Redesigning an antibody Fv against bacterial serine acetyltransferase

The starting design is an antibody Fv of 220 residues, and the model cannot place it on its target, a bacterial serine acetyltransferase, with any confidence. Every structure and binding outcome here is computed, with nothing measured in the lab.

Target sequence: MTSRKVGESFLFDVREDMRLILSYEGRSMDAKNILWAILACDAYMLLFTFRLRMLCKKYRIPFLNRLLRMFQTVFYAIELGNGIHLDHGVYFVHTLGTVVGGDARIGEGCVFFGNNTIGAARFQGSPVLERHVVIGAGVRVIGKINIGEESYLGANAVVVDDIPADWSTPPSFTASLGIP

Starting heavy and light variable domains: VH: EVQLQESGPSLVKPSQTLSLTCSVTGDSIAYRKWSWIRKFPGNKLEYMGYINLLGSTFYHPSLKSRISITRDTSKNQYYLQLNSVTTEDTATYYCASYSFAVWGAGTTVTVSS VL: DIVLTQSPATLSVTPGDSVSLSCRASQSVGSYFHWYQQKSHESPRLLIKYATTLLSGIPSRFSGSGSGTDFTLSINSVETEDFGMYFCQQIYSPPPTFGGGTKLEIK

In silico complex, binder last:
């Protein structure tokens, strides 16, 4: 079973997101840590606002969706597109300078170190990141490609081709397809 | 291909500190989470803790007062330190990737006087 | 801590038989659940992750099923290299915990 059940229940989604993000920090789901997540964890609150945006999209409340998107851009310096899919517990360690666009799909527990671009190539579709991919600072993932589970993308890598599971790219890696 | 290998003493006296090294080849330890697990006589497995790519650690609550997991990215090694050991700490100690897809061969440590 | 109870403790079979190993969690773990094989003098080997996903290189005769509290590892037509210990593990709530194991042995 996968986390592809995102969107079926708002309460389940936000609870599962909290469990996974707290687990990444080595924290159990107790009252103290729940309060910490709400009051002190930007990564969790960013994800919570994204879940609210998807709820607004589901119930056709475009004004609130737009306000929440503007809130995210102003307070977290991040752009999460309307067509993207975030599975549970996607962890934006550093939010600044990240854009996730198109219809990109981000697997459970993926970790973003900031200043990332995940987006479609023209006419080719958007990336799919399997669970627990680590996206180093400055990484660009572009096109209709699959990034395998547990892969690490080294800082400033430009990834335009599939990456197998359990793979590590070096820093400043550029994929073999050579798309400028 | 990622490979892990534990090293350290096979015999430790009670009240001393157990120190183990996990040497990793085929991947950089700086960019993943790494775990320590132990197997007691009688086939009981216990997860001891991890160190993540930010240097943050998680420790099993029963061990939290005596365990330390650290790393040295320049040597591509991470370490287990267990203070104040007793005979109940006799086990085979494994290092493993956090995904549990790759395990070291294990090292048996006996705690006795 | 989430307790995992494996049954049976020992399973004696003839090569060619099909078997199922059971693991039950003390509370729901969803699909955050793994299966391992450990042969004598070897380290554990991850067979199945997230209850049903077979790792690369594991023979297709292995399969996993279940979610929540009840999980099953199935081996279709057991081969001689399959004998050994099998462990279940939950990764839902820290600390991760393991079952007590099932020994698969030749009849």
């Amino acid at each position: 079973m996968t986390s592809r059940k995102v969107g079926e229940s708002f309460l389940f989604d936000v609870r599962e997101d909290m469990r996974l993000i707290l687990s990444y920090e080595g924290r159990s789901m107790d009252a103290k840590n729940i309060l910490w997540a709400i009051l002190a964890c930007d990564a969790y609150m960013l994800l919570f606002t994204f879940r609210l945006r998807m709820l607004c999209k589901k119930y056709r409340i475009p004004f609130l969706n737009r306000l929440l998107r503007m809130f995210q851009t102003v307070f977290y310096a991040i752009e999460l597109g309307n067509g993207i899919h975030l599975d549970h517990g996607v962890y934006f360690v550093h939010t600044l300078g990240t854009v996730v666009g198109g219809d990109a799909r981000i697997g459970e527990g993926c970790v973003f170190f900031g200043n990332n671009t995940i987006g479609a190539a023209r006419f080719q579709g958007s990336p799919v990141l399997e669970r627990h991919v680590v996206i180093g600072a400055g990484v660009r993932v572009i096109g209709k490609i699959n990034i395998g589970e547990e892969s690490y993308l080294g800082a400033n890598a430009v990834v335009v081709d599939d990456i197998p599971a359990d793979w590590s790219t070096p820093p400043s890696f550029t994929a073999s397809l050579g798309i400028p | 291909e990622v490979q892990l290998q534990e090293s350290g003493p096979s015999l430790v006296k009670p009240s001393q500190t157990l120190s183990l090294t996990c040497s990793v080849t085929g991947d950089s330890i700086a960019y993943r989470k790494w775990s320590w697990i132990r197997k007691f006589p009688g086939n009981k497995l216990e997860y001891m803790g991890y160190i993540n790519l930010l240097g943050s650690t998680f420790y099993h609550p029963s061990l939290k007062s005596r365990i330390s997991i650290t790393r040295d990215t320049s040597k591509n090694q991470y370490y287990l330190q267990l203070n104040s050991v007793t005979t109940e700490d006799t086990a085979t100690y494994y290092c493993a990737s956090y995904s549990f897809a790759v395990w070291g061969a294990g090292t048996t440590v006996t705690v006795s006087s | 801590d989430i307790v995992l109870t494996q049954s049976p403790a020992t399973l004696s079979v003839t090569p060619g038989d099909s078997v199922s190993l059971s693991c039950r969690a003390s509370q729901s773990v969803g699909s955050y659940f793994h299966w391992y094989q450990q042969k004598s003098h070897e380290s554990p080997r991850l067979l199945i992750k997230y209850a049903t996903t077979l790792l690369s290189g594991i023979p297709s005769r292995f399969s996993g099923s279940g979610s929540g509290t009840d999980f099953t590892l199935s081996i279709n037509s057991v081969e001689t290299e399959d004998f050994g210990m099998y462990f279940c593990q939950q990764i839902y709530s820290p600390p991760p915990t393991f079952g007590g194991g099932t020994k698969l042995e030749i009849k």

Numbering runs sequentially along each chain, without an antibody numbering scheme. Binder residues are marked heavy or light, and each candidate is built on the best design so far, called the reference.

Light Y50A, in CDR-L2, is expected to lower affinity for the target. Neither version settles into a reliable pose, so no particular contact can be blamed. Alanine gives up a whole aromatic ring, and the result suggests that this surface is useful. The tyrosine stays.

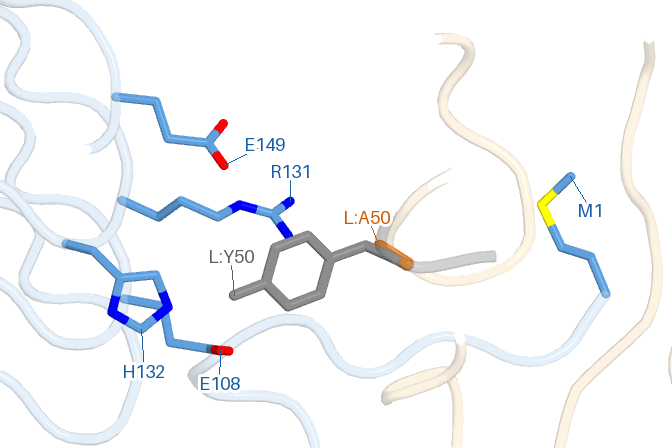
Light Y50A near target M1, E108, R131, H132 and E149, with the old side chain in gray, the new one in orange and target residues in blue. Only one of the repeated predictions is pictured each time, with dashes for its possible hydrogen bonds; the discussion ignores those that don't recur across predictions.

The binder with heavy Y31W, in CDR-H1, should bind about as avidly as the reference. Placement is still uncertain with either ring, leaving no contacts to interpret. The larger aromatic offers no evident advantage and is not kept.

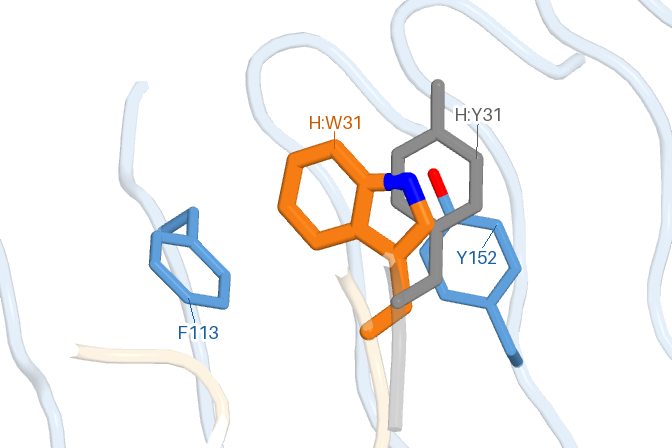
Heavy Y31W with target F113 and Y152.

Once light G30L is introduced in CDR-L1, the predicted interaction strengthens. The glycine version has no dependable pose, whereas the leucine can be seen resting against target T2. A nonpolar side chain where there was none plausibly gives the loop something to bury, and it may also restrain a flexible backbone. This candidate becomes the reference.

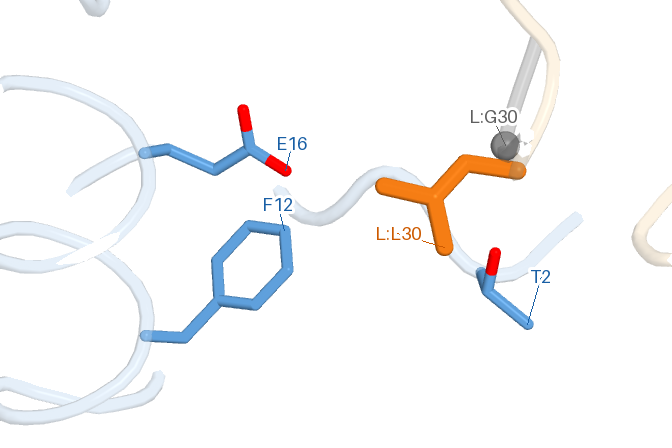
Light G30L with target T2, F12 and E16.

With light Y92R, in CDR-L3, predicted binding comes out weaker than for the reference. The tyrosine lies against target R19 and hydrogen-bonds to it through the backbone, but with arginine the model loses confidence in the pose. Arginine could in principle make the same backbone bond, so the likelier trouble is trading a ring that suits R19 for a positive charge that repels it. Light Y92 is retained.

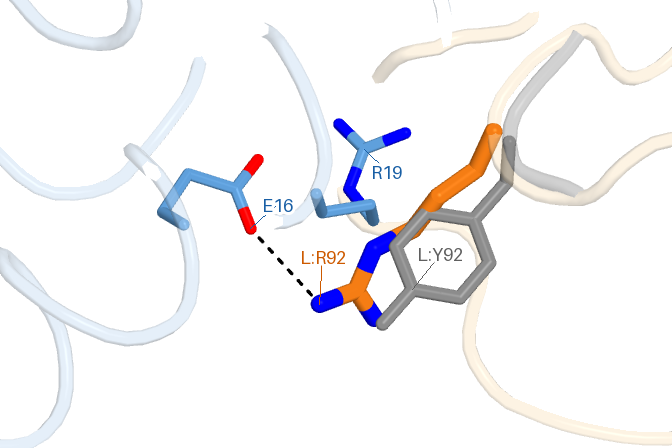
Light Y92R with target E16 and R19.

Carrying heavy I29V, in CDR-H1, the modelled complex appears more stable than the reference. Neither residue keeps a steady contact with the target, but heavy L53, over in CDR-H2, now meets target V134. Removing a methyl group may let the neighboring loops settle differently, though that is only an inference. The valine is carried forward.

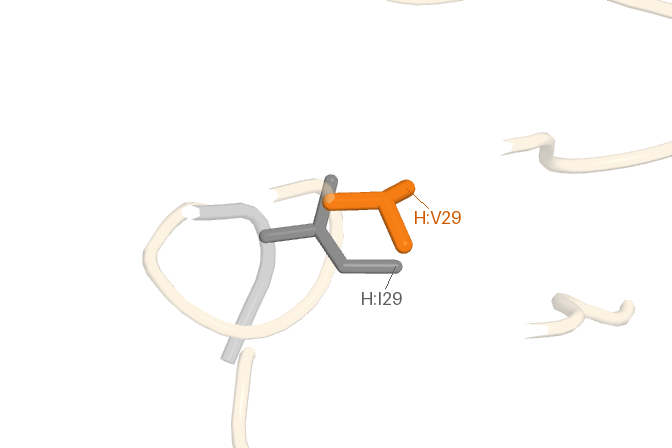
Heavy I29V, with no target residue near enough to draw.

Heavy Y98Q, in CDR-H3, is expected to raise affinity. The tyrosine only grazes target S23, while the glutamine hydrogen-bonds to target E150. A slim, flexible amide is a good donor for a carboxylate, which probably makes better use of this position. Contacts around target Y24 also change, with heavy L54 moving against it and heavy K33 leaving it. This is the new reference.

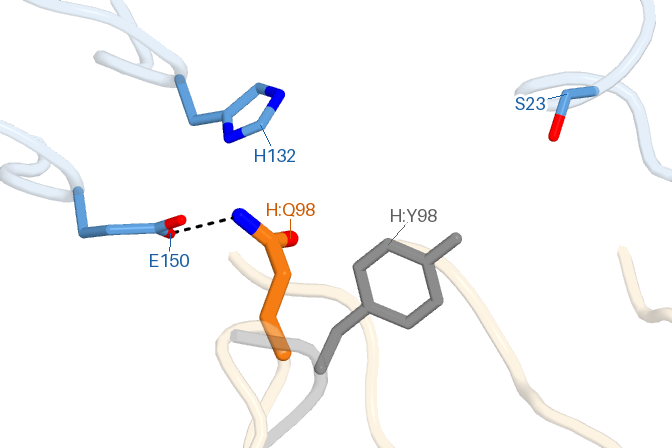
Heavy Y98Q with target S23, H132 and E150.

The binder with light I91T+S93D, both in CDR-L3, should bind more avidly than the reference. The isoleucine's faint touch on target R19 disappears, and neither new residue has a lasting target contact. The gains lie elsewhere: light Y92, between the two replacements, now leans on target E16, and heavy L53 reaches target V111. More polar neighbors may help position the tyrosine, but this comparison cannot divide the credit. Both replacements go forward.

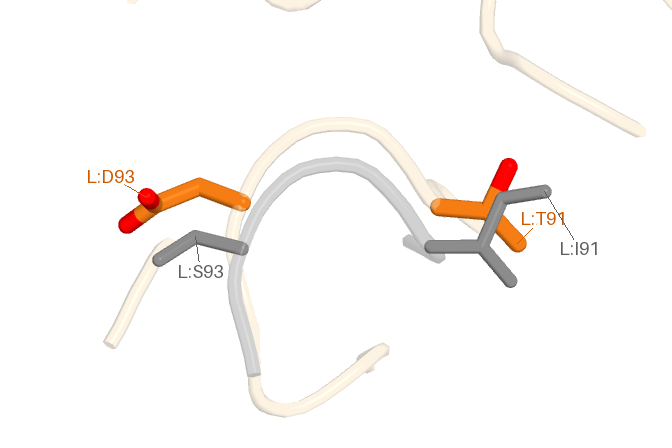
Light I91T+S93D, with no target residue within drawing range.

Once light Y32R is introduced in CDR-L1, the predicted interaction weakens sharply. The tyrosine hydrogen-bonds to target R19 and E108 and rests its ring against E108. Arginine forms salt bridges with target E16 and E108, which looks attractive, but it also puts a positive charge beside R19. Meanwhile light Y92 loses its hydrogen bond and packing with E16. This mixed-charge patch seems to suit a neutral hydroxyl, which can both donate and accept, far better than a cation. The reference is unchanged.

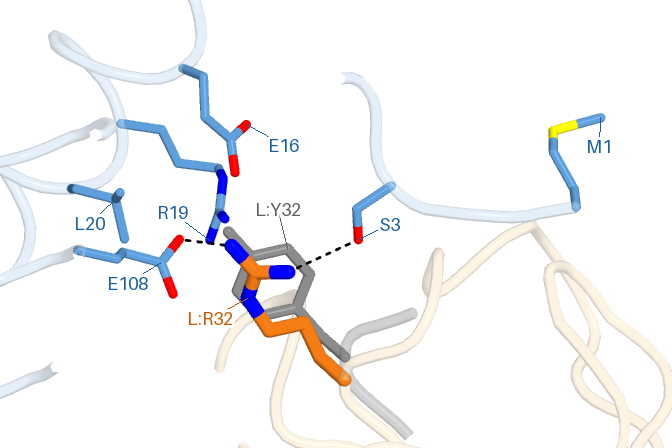
Light Y32R with target residues including E16, R19 and E108.

With heavy S28N+K33Q, both in CDR-H1, predicted binding comes out about equal to the reference. Neither position holds on to the target before or after, which fits a neutral result even though a positive charge is removed. The pair is not adopted.

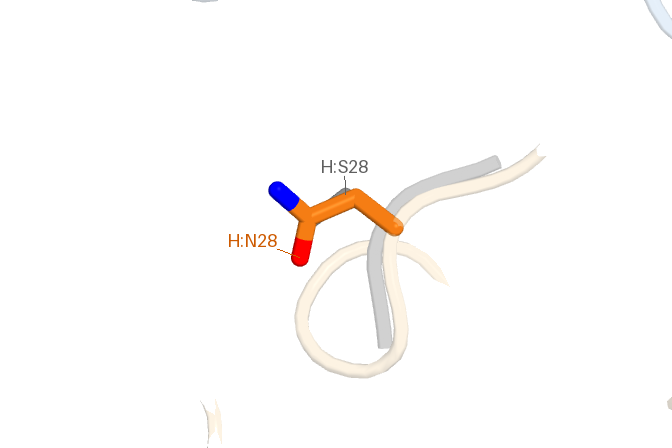
Heavy S28N, with no target residue close enough to show.

Carrying heavy A101S + light T91I, the modelled complex appears as stable as the reference. Heavy 101, in CDR-H3, makes no steady target contact as either residue, and the restored light I91 again just brushes target R19. Heavy L54 loses its packing with target Y24, and heavy Q98 its packing with target E150, without a clear overall cost. Threonine at light 91 therefore looks dispensable, at least alongside this serine. The reference stays as it is.

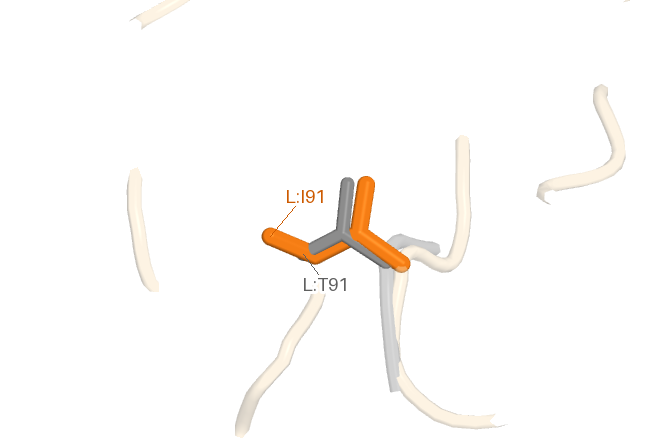
Light T91I, with no target residue in range to draw.

Light F33L+P96Q is expected to leave affinity intact. These positions, in CDR-L1 and CDR-L3 respectively, have no persistent target contact with either the old or the new side chains. The pair seems tolerated but brings no benefit, and it is left out.

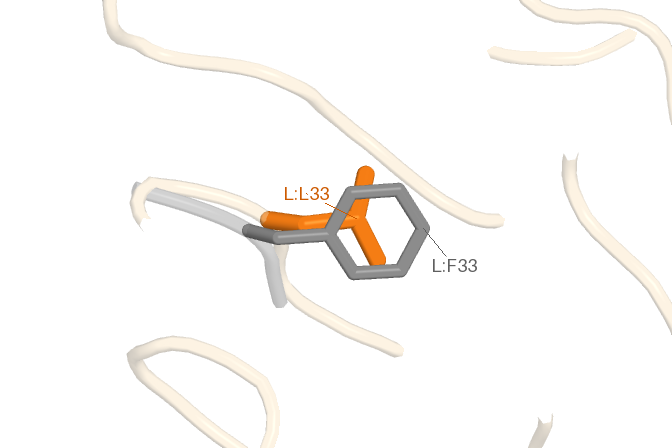
Light F33L, with no target residue near enough to appear.

The binder with heavy Y50A, in CDR-H2, should bind less avidly than the reference. The tyrosine hydrogen-bonds to the backbone of target S23, which alanine cannot reach. Other packing goes too: heavy L53 with target V111, heavy L54 with target Y91, and heavy Q98 with target E150. The tyrosine probably anchors a wider stretch of interface than its own contact implies, and it stays.

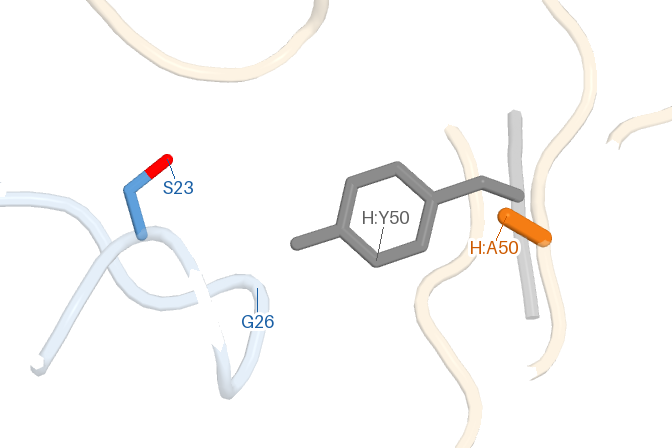
Heavy Y50A with target S23 and G26.

Once light P96Q is introduced on its own, the predicted interaction persists essentially unaltered. Neither proline nor glutamine engages the target steadily. This agrees with the earlier pair and suggests that light F33L was not masking a gain or a loss. The reference keeps its proline.

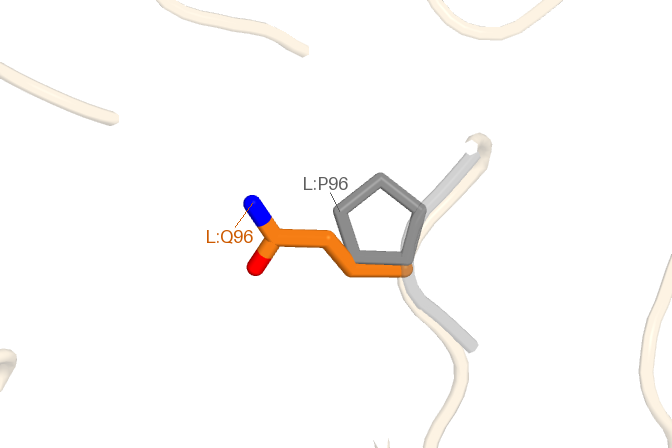
Light P96Q, with no target residue close enough to draw.

With heavy Y50H+L53V, both in CDR-H2, predicted binding comes out weaker than for the reference. Histidine, like alanine, fails to keep the bond to the target S23 backbone. The shorter valine still touches target F113 and V134 but gives up the leucine's contacts with Y24 and V111. Heavy Y31 gains packing with target S168 and heavy N52 with target Y24, while light Y92 loses its packing with target E16. Lost reach at either position could explain the decline, and the two effects cannot be separated. Neither replacement is kept.

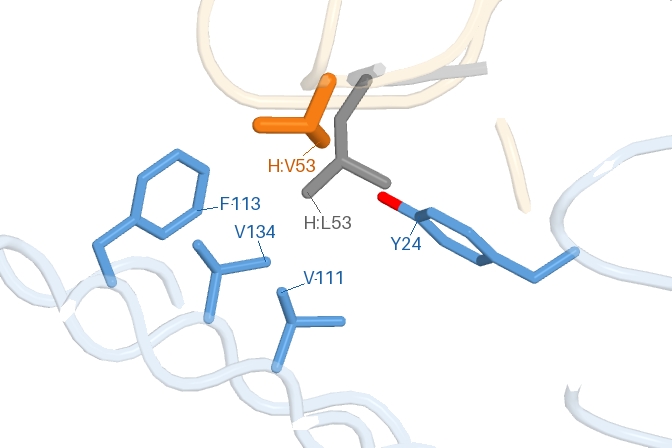
Heavy L53V with target Y24, V111, F113 and V134.

The best design overall therefore carries heavy I29V+Y98Q and light G30L+I91T+S93D. It is predicted to bind far better than the start, and its modelled interface is confident.

Final sequences: VH: EVQLQESGPSLVKPSQTLSLTCSVTGDSVAYRKWSWIRKFPGNKLEYMGYINLLGSTFYHPSLKSRISITRDTSKNQYYLQLNSVTTEDTATYYCASQSFAVWGAGTTVTVSS VL: DIVLTQSPATLSVTPGDSVSLSCRASQSVLSYFHWYQQKSHESPRLLIKYATTLLSGIPSRFSGSGSGTDFTLSINSVETEDFGMYFCQQTYDPPPTFGGGTKLEIK

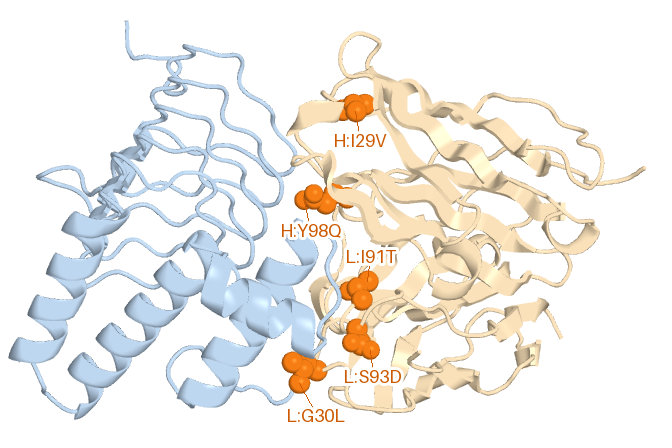
The whole final complex, with the target in pale blue, the binder in pale orange and side chains that differ from the start as orange spheres.

For this target, the predictions favor nonpolar side chains with enough reach at heavy 53 and 54, where leucines together cover target Y24, Y91, V93, V111, F113 and V134. Beside them, heavy Y50 and N52 supply hydrogen bonds to the target's helical backbone at S23 and Y24. Target E150 suits polar donors, with glutamine favored at heavy 98 and heavy R32 bonding to its backbone. Heavy D27 and R32 also bond to target S168, heavy Y31 lies against target Y152, and light K49 forms a salt bridge with target E149.

On the light chain, the predictions favor leucine at 30, which ends up against target F12, and tyrosine at 50, against target R131. Tyrosines are also preferred at light 32 and 92, facing the charged patch of target E16, R19 and E108. They argue against putting arginine next to target R19, even where salt bridges are on offer, and against shrinking the tyrosine at position 50 of either chain.